Side-chain changes in a minibinder for a 4Fe-4S binding protein

The surface covered by this 93-residue minibinder was a largely hydrophobic patch, rich in methionine, on a 4Fe-4S binding protein from a Syntrophomonadaceae bacterium. Short helices formed its middle, and loops formed its rim. Nothing was measured in a lab: every structure and outcome here was computed.

Target sequence: MFEVHFLEQHCKGCGMCVAFCPRKIIEMAEHTNDQGYNPAMVTDVSRCTGCAICAMMCPHVIIEVVEGGAA

Starting binder: SRRRKRRMKRILRLQRRRVKIMMKKAKKLKGERAEDLRFLLRPHRKMSRRVVRKIDKAKSKEKEEDLLGMVERLELAVRYMRRMLRRVIREQQ

Folding the sequences together gives this model.
Amino acid sequence: MFEVHFLEQHCKGCGMCVAFCPRKIIEMAEHTNDQGYNPAMVTDVSRCTGCAICAMMCPHVIIEVVEGGAA
Amino acid sequence: SRRRKRRMKRILRLQRRRVKIMMKKAKKLKGERAEDLRFLLRPHRKMSRRVVRKIDKAKSKEKEEDLLGMVERLELAVRYMRRMLRRVIREQQ
């Protein structure tokens, strides 16, 4: 099992993580952050495989993928 | 600026060409890693085209800087996928 952590207040809504998630479990939220962007969020973390491609693709380096209990 | 926008688009065009070549090779390969590689290659072209459209519409230096970050990550993805491709080819040879 994995955890995916977003620094939501630093997200600018670019959609890179959404596009490159092979399980398609990342979406843009309906709420806005303090900057006025719709931040990315995980819809079903139980389907995460831990590939960390979302973190690799984030131009603002706001995503961390960790294995449960490893943090 | 028009000069920075042209540079970003040229980089994306080169990357799209590289992705096309890698996809042709990846289609001939088998196994789970080859499927993972194909999964990464597919969204690259779509996202690259989306970024080009955003570059054309960018009206501020801040937006251009955000887009450059996306271009750099797409370039990073090409390097990552190329290493994956080389590994998969070696494993099946």

The binder's second helix lay against target Met16, Ala19, Phe20 and Ile53. Its third ran past target Lys12, Cys14, Met16 and Phe20, and the stretch from Met56 to Pro59. Each mutant was made from, and compared with, the best binder so far, called the parent sequence.

1. Swapping in p.Gly69Leu left the binder's predicted affinity about the same. Gly69, in the third helix, had only grazed target Pro59, and leucine merely brushed Pro59 and His60. Binder Met47 picked up a contact with target Ala19, but the substitution was not kept.

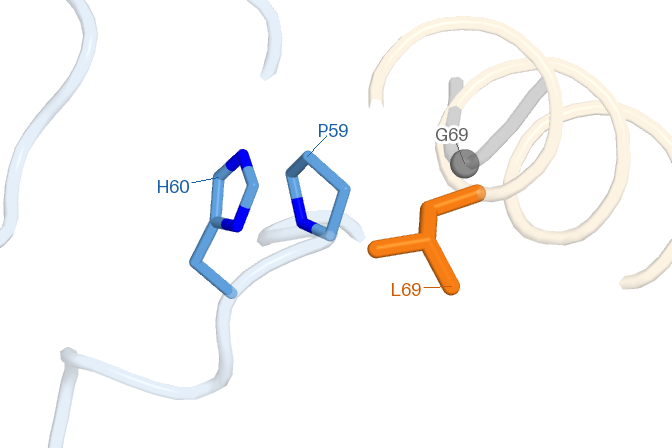
The p.Gly69Leu site beside target Pro59 and His60, with the old side chain gray, the new one orange and target residues blue. In every panel, a dashed line is a polar contact in that particular model; the description keeps to bonds found in a majority of the models.

2. The p.Gly69Phe mutant was predicted to be less able to bind. The model could no longer place the binder with confidence. Since leucine had been tolerated, a rigid aromatic ring may have been too awkward a shape beside target Pro59.

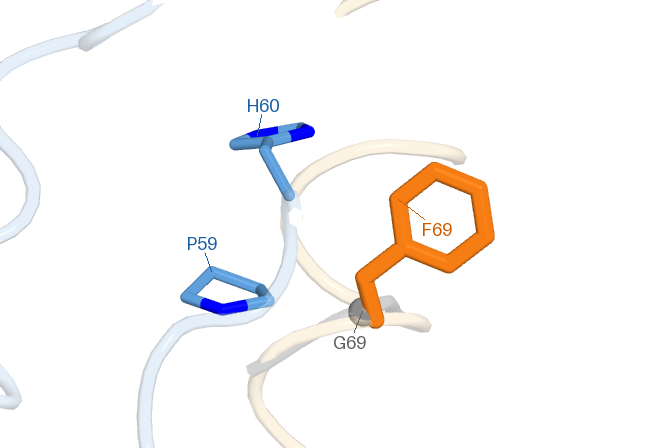
The p.Gly69Phe substitution near target Pro59 and His60.

3. Together, p.Met70Leu and p.Leu74Tyr greatly weakened predicted binding. In the third helix, Met70 had rested on target Cys14 and Met16, and Leu74 on target Met16 and Phe20. No reliable arrangement emerged. Either the branched leucine or the larger, more polar tyrosine could have spoiled the fit.

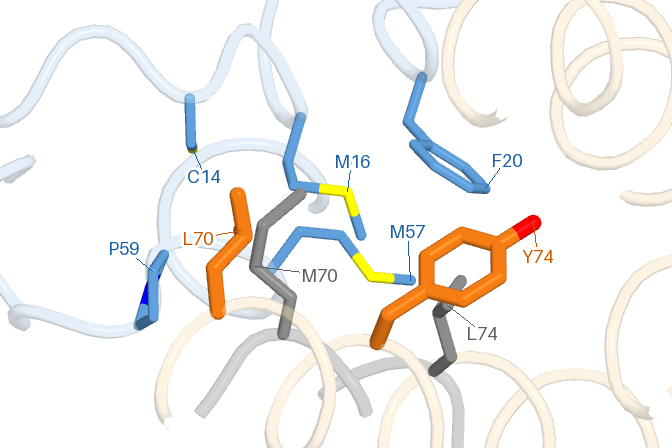
The p.Met70Leu and p.Leu74Tyr pair with target Cys14, Met16 and Phe20.

4. The p.Met70Ala mutant was expected to show weaker binding than the parent sequence, and its placement was uncertain. Alanine's lone methyl group probably could not replace the long, flexible methionine against target Cys14 and Met16.

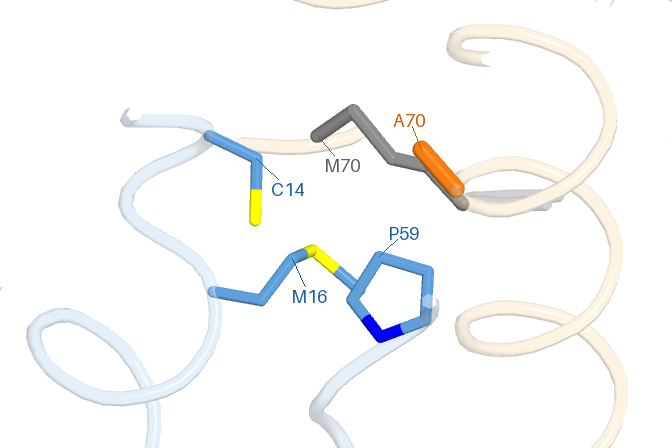
The p.Met70Ala substitution near target Cys14, Met16 and Pro59.

5. Next came p.Leu74Pro with p.Tyr80Lys, giving a far looser binder in the prediction. No dependable complex was found. Proline tends to disrupt a helix, while lysine put a charge where Tyr80 had leaned on target Met56. Their effects could not be separated.

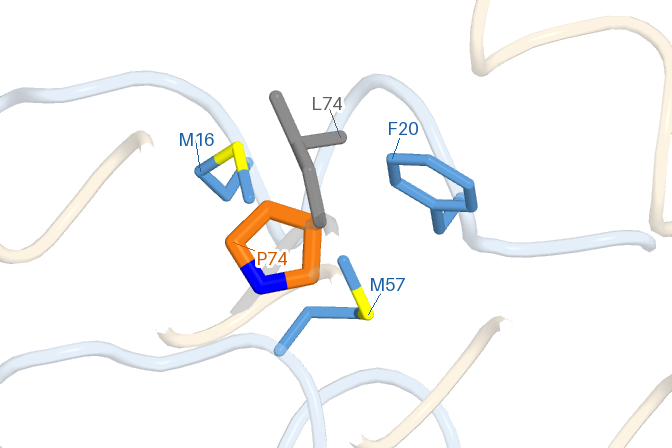
The p.Leu74Pro substitution, laid onto the earlier design's pose, near target Met16, Phe20 and Met57.

6. Swapping in p.Leu74Ser made the binder much weaker by prediction, with no trustworthy pose. Small, polar serine was presumably a poor partner for the greasy side chains of target Met16 and Phe20, which leucine had covered.

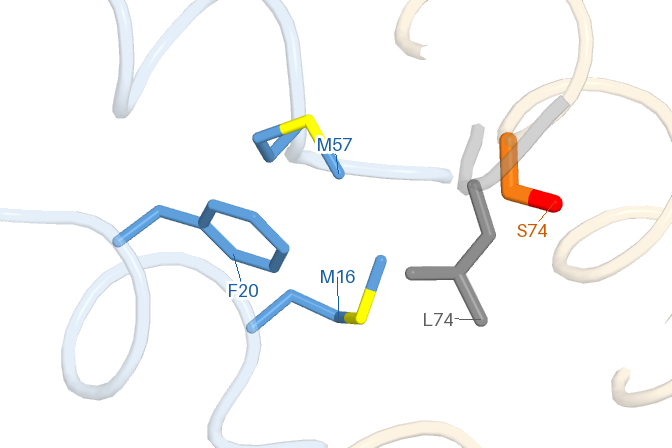
The p.Leu74Ser substitution, overlaid on the earlier design's pose, with target Met16, Phe20 and Met57.

7. The p.Asp66Glu mutant was modelled as less able to bind, and its docking became uncertain. Asp66, in the third helix, had both touched target Lys12 and formed a salt bridge with it. Glutamate kept the charge but added a carbon, suggesting that reach mattered too.

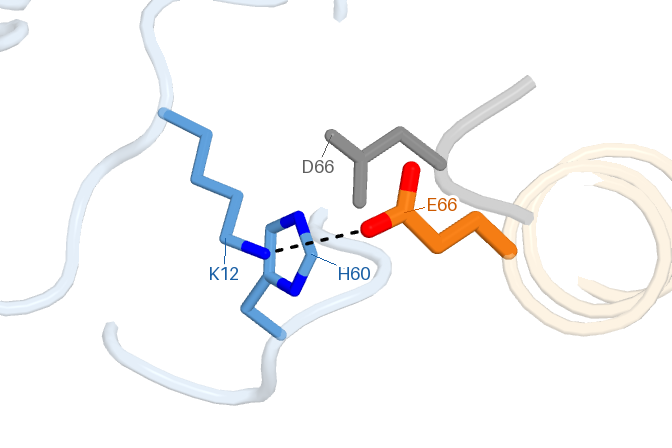
The p.Asp66Glu substitution near target Lys12 and His60.

8. The pair p.Leu14Arg and p.Leu76Ile strengthened predicted binding. Position 14, in the binder's first helix, had no lasting contact with the target before or after. Ile76, in the third, sat against target Met56 as leucine had. The contacts did not explain the gain, and neither substitution could be credited alone. Both entered the parent sequence.

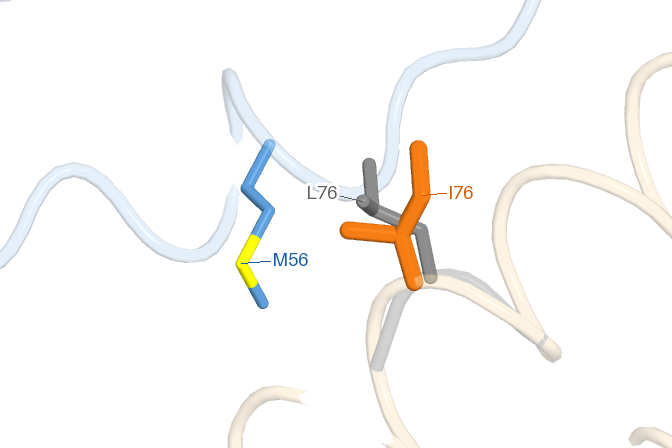
The p.Leu76Ile substitution beside target Met56.

9. The p.Tyr80Asn mutant was expected to bind far more weakly than the parent sequence. The model settled on no convincing complex. Tyrosine's broad ring had lain on target Met56, and short, polar asparagine likely could not supply that surface.

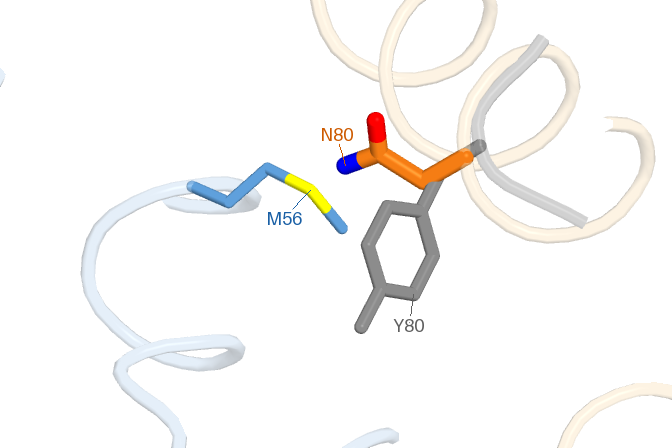
The p.Tyr80Asn substitution, superimposed on the earlier design's pose, near target Met56.

10. With p.Leu74Met and p.Ile76Val under evaluation, the computed result was a much looser binder, lacking a reliable pose. Both substitutions stayed hydrophobic, but one reshaped the side chain facing target Met16 and Phe20, and the other shortened the one on target Met56. Greasiness alone was apparently not enough at one or both sites.

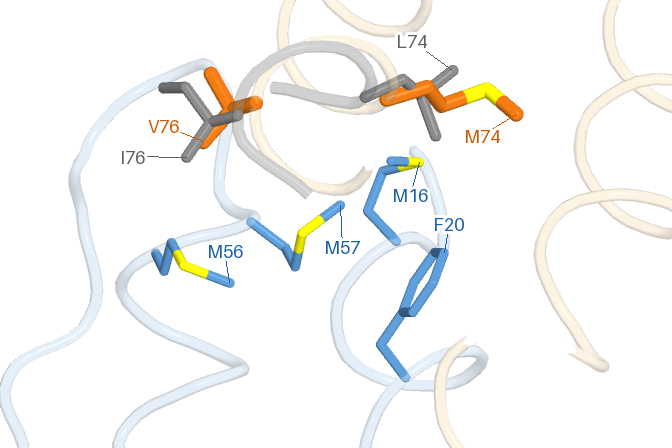
The p.Leu74Met and p.Ile76Val pair with target Met16, Phe20, Met56 and Met57.

11. Swapping in p.Leu67Ala produced a stronger predicted binder. Neither residue at this third-helix position made steady contact with the target, although binder Met47 regained the packing on target Phe20 seen in the starting design. Trimming the leucine may have let the helices settle differently. The mutant became the parent sequence.

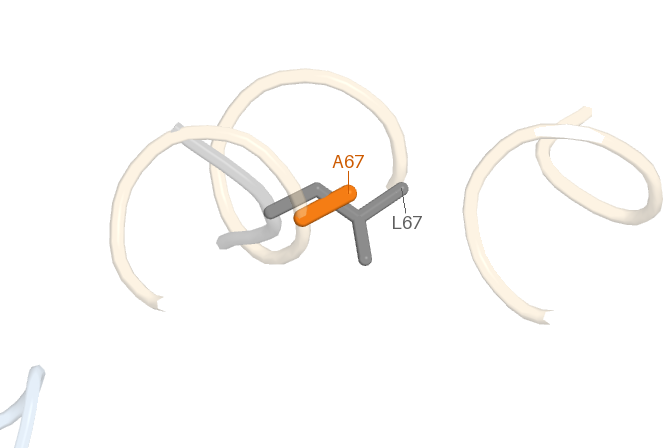
The p.Leu67Ala substitution, with no target residue close enough to draw.

12. The mutant carrying p.Phe39Tyr and p.Met70Phe was predicted to be far less able to bind, and could not be placed reliably. In the parent sequence, Phe39 of the second helix lay on target Cys21 and Pro22. Its added hydroxyl could have been responsible, as could a stiff ring replacing Met70 against target Cys14 and Met16.

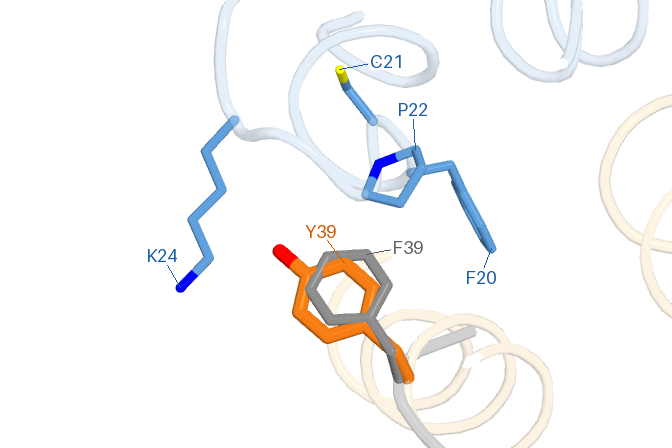
The p.Phe39Tyr substitution near target Phe20, Cys21, Pro22 and Lys24.

13. Combining p.Met70Phe with p.Arg73Met sharply weakened modelled binding and left the pose unresolved. Arg73, in the third helix, had hydrogen-bonded to the backbone of target Met56 while lying along Met57, Cys58 and Pro59. A methionine side chain cannot donate that bond, though the ring at binder position 70 may also have contributed.

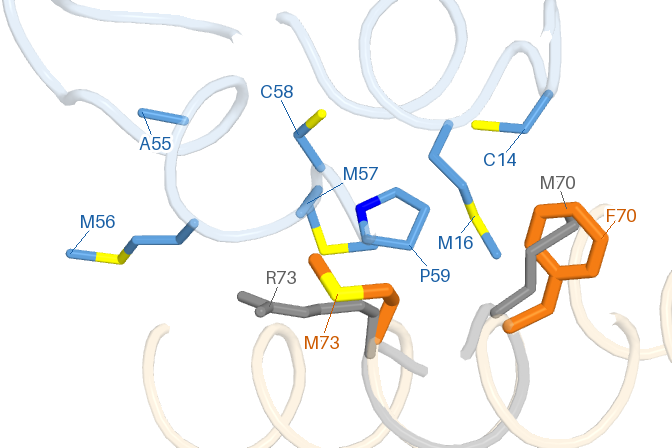
The p.Arg73Met and p.Met70Phe pair with target Cys14, Met16 and Ala55 through Pro59.

14. The p.Leu74Ala mutant was expected to show much weaker binding than the parent sequence, with no clear placement. Alanine is nonpolar and suits helices, so the likely problem was lost bulk against target Met16 and Phe20.

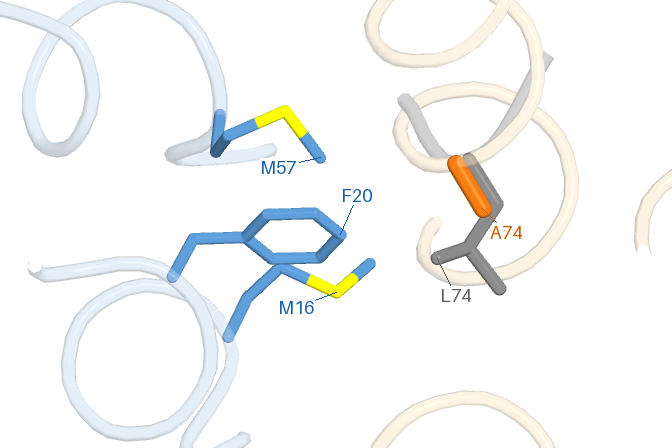
The p.Leu74Ala substitution near target Met16, Phe20 and Met57.

15. Next was p.Arg73Ile, which yielded a far looser predicted binder and no credible complex. Isoleucine lacked both arginine's reach along target Met57 to Pro59 and its ability to hydrogen-bond to the Met56 backbone. Either loss could have mattered.

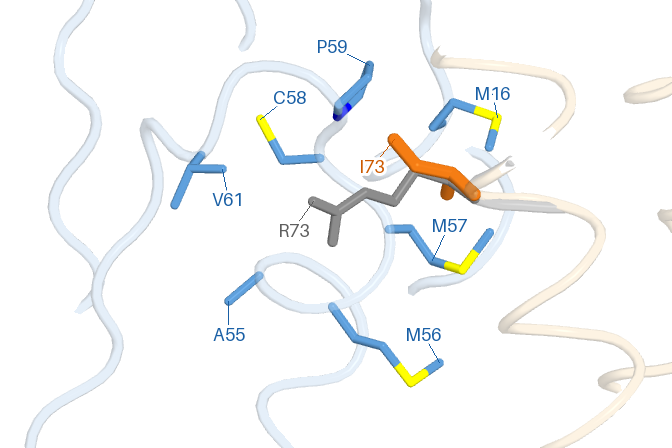
The p.Arg73Ile substitution, laid onto the earlier design's pose, near target Met16, Ala55 through Pro59, and Val61.

16. Swapping in p.Leu74Trp left a much weaker binder in the model, with its position in doubt. Tryptophan was probably too large for the space by target Met16 and Phe20. Since smaller residues had also fared badly, the site seemed to need a close match in shape.

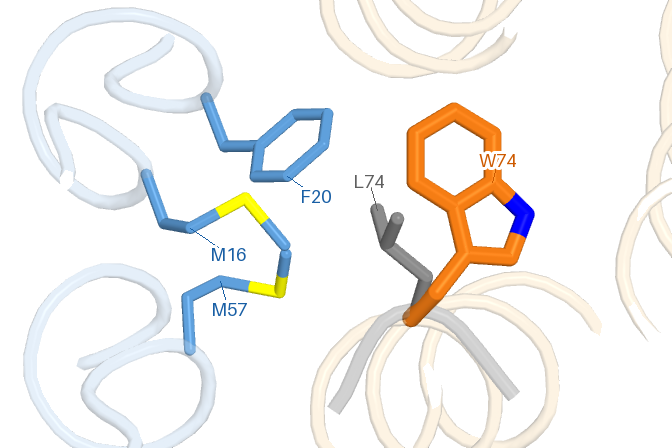
The p.Leu74Trp substitution beside target Met16, Phe20 and Met57.

17. The mutant with p.His44Arg and p.Arg73Gln was predicted to be much less able to bind. In the second helix, His44 had only skimmed target Phe20, whereas Arg44 packed on Ala19 and Phe20 and hydrogen-bonded to the Ala19 backbone. Gln73 stayed against target Met57, Cys58 and Pro59 but lost the bond to Met56. Binder Phe39 gained target Phe20, binder Pro43 left Ala19 and Phe20, and binder Arg42 approached the like-charged target Lys24. The lost hydrogen bond was a plausible cause, but was not isolated.

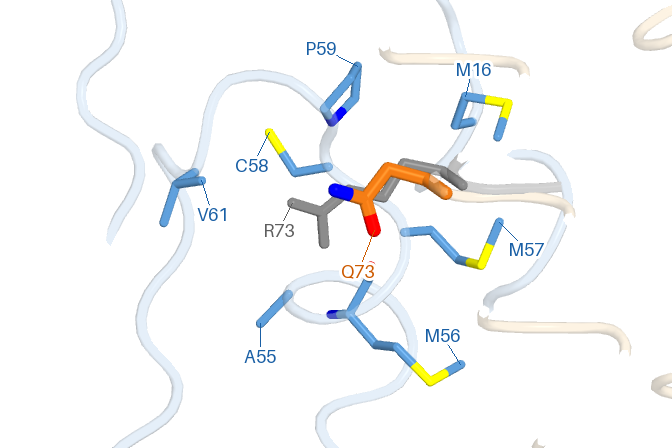
The p.Arg73Gln substitution with target Met16, Ala55 through Pro59, and Val61.

18. Pairing p.Glu62Asp with p.Leu74Trp greatly weakened predicted binding, and no firm pose emerged. Glu62, in the third helix, had formed a salt bridge with target Lys12. Tryptophan alone had already been very costly, so this mutant said little about the shorter acid.

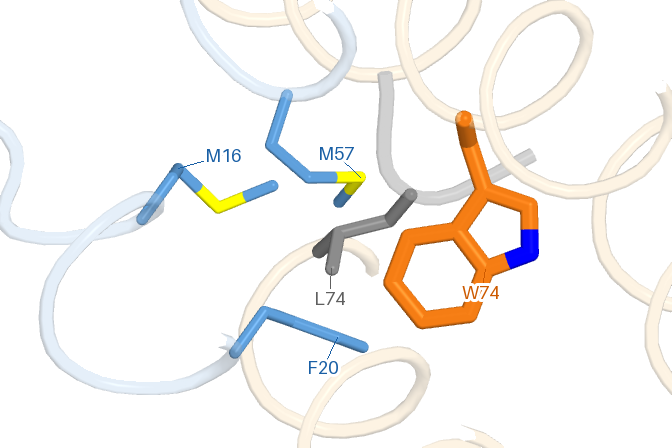
The p.Leu74Trp substitution of this pair, near target Met16, Phe20 and Met57.

19. The p.Pro43Glu mutant was expected to show far stronger binding than the parent sequence. Glutamate packed on target Ala19 and Phe20, as proline had. Elsewhere, binder Glu32 and Asp36 gained salt bridges with target Arg23, and binder Phe39 reached target Phe20. Binder Asp66 lost its packing on target Lys12 but kept the salt bridge. Removing proline may have relaxed the second helix, bringing its earlier turns against the target. The substitution was kept.

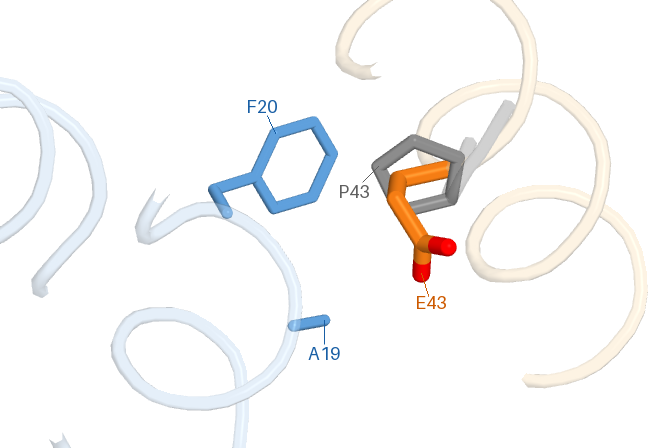
The p.Pro43Glu substitution beside target Ala19 and Phe20.

That mutant was the best design overall, carrying p.Leu14Arg, p.Pro43Glu, p.Leu67Ala and p.Leu76Ile. It had a confidently modelled interface and far stronger predicted binding than the starting binder.

Final binder: SRRRKRRMKRILRRQRRRVKIMMKKAKKLKGERAEDLRFLLREHRKMSRRVVRKIDKAKSKEKEEDALGMVERLEIAVRYMRRMLRRVIREQQ

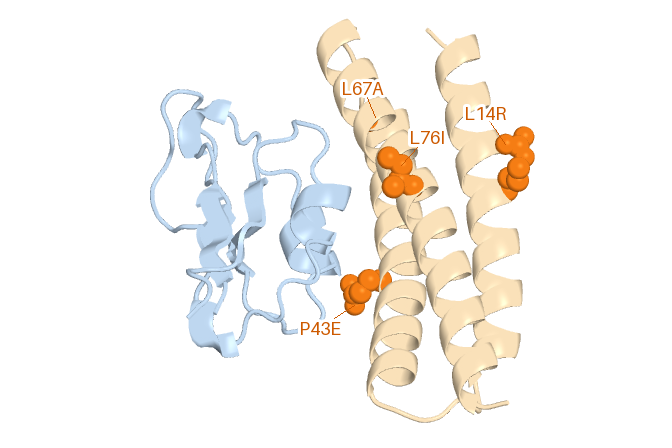
The whole final complex, with the target pale blue, the binder pale orange and side chains that differ from the start as orange spheres.

The predictions favored closely fitted hydrophobic side chains in the middle of the interface: binder Leu74 against target Met16 and Phe20, Met70 against target Cys14 and Met16, and Tyr80 against target Ile53 and Met56. Binder Phe39, Leu40, Met47, Ile76 and Ala77 completed that cover, though their individual importance was not established. Binder position 73 favored arginine, which combined long reach with a hydrogen bond to the target Met56 backbone.

At the rim, the best model paired acids with the target's basic residues: binder Glu62 and Asp66 with Lys12, and binder Glu32 and Asp36 with Arg23. The predictions also preferred glutamate to proline at binder position 43, and alanine to leucine at 67, probably through indirect effects. They argued against shrinking or enlarging Leu74, cutting back Met70 or Tyr80, replacing Arg73, lengthening Asp66, or putting phenylalanine at binder position 69.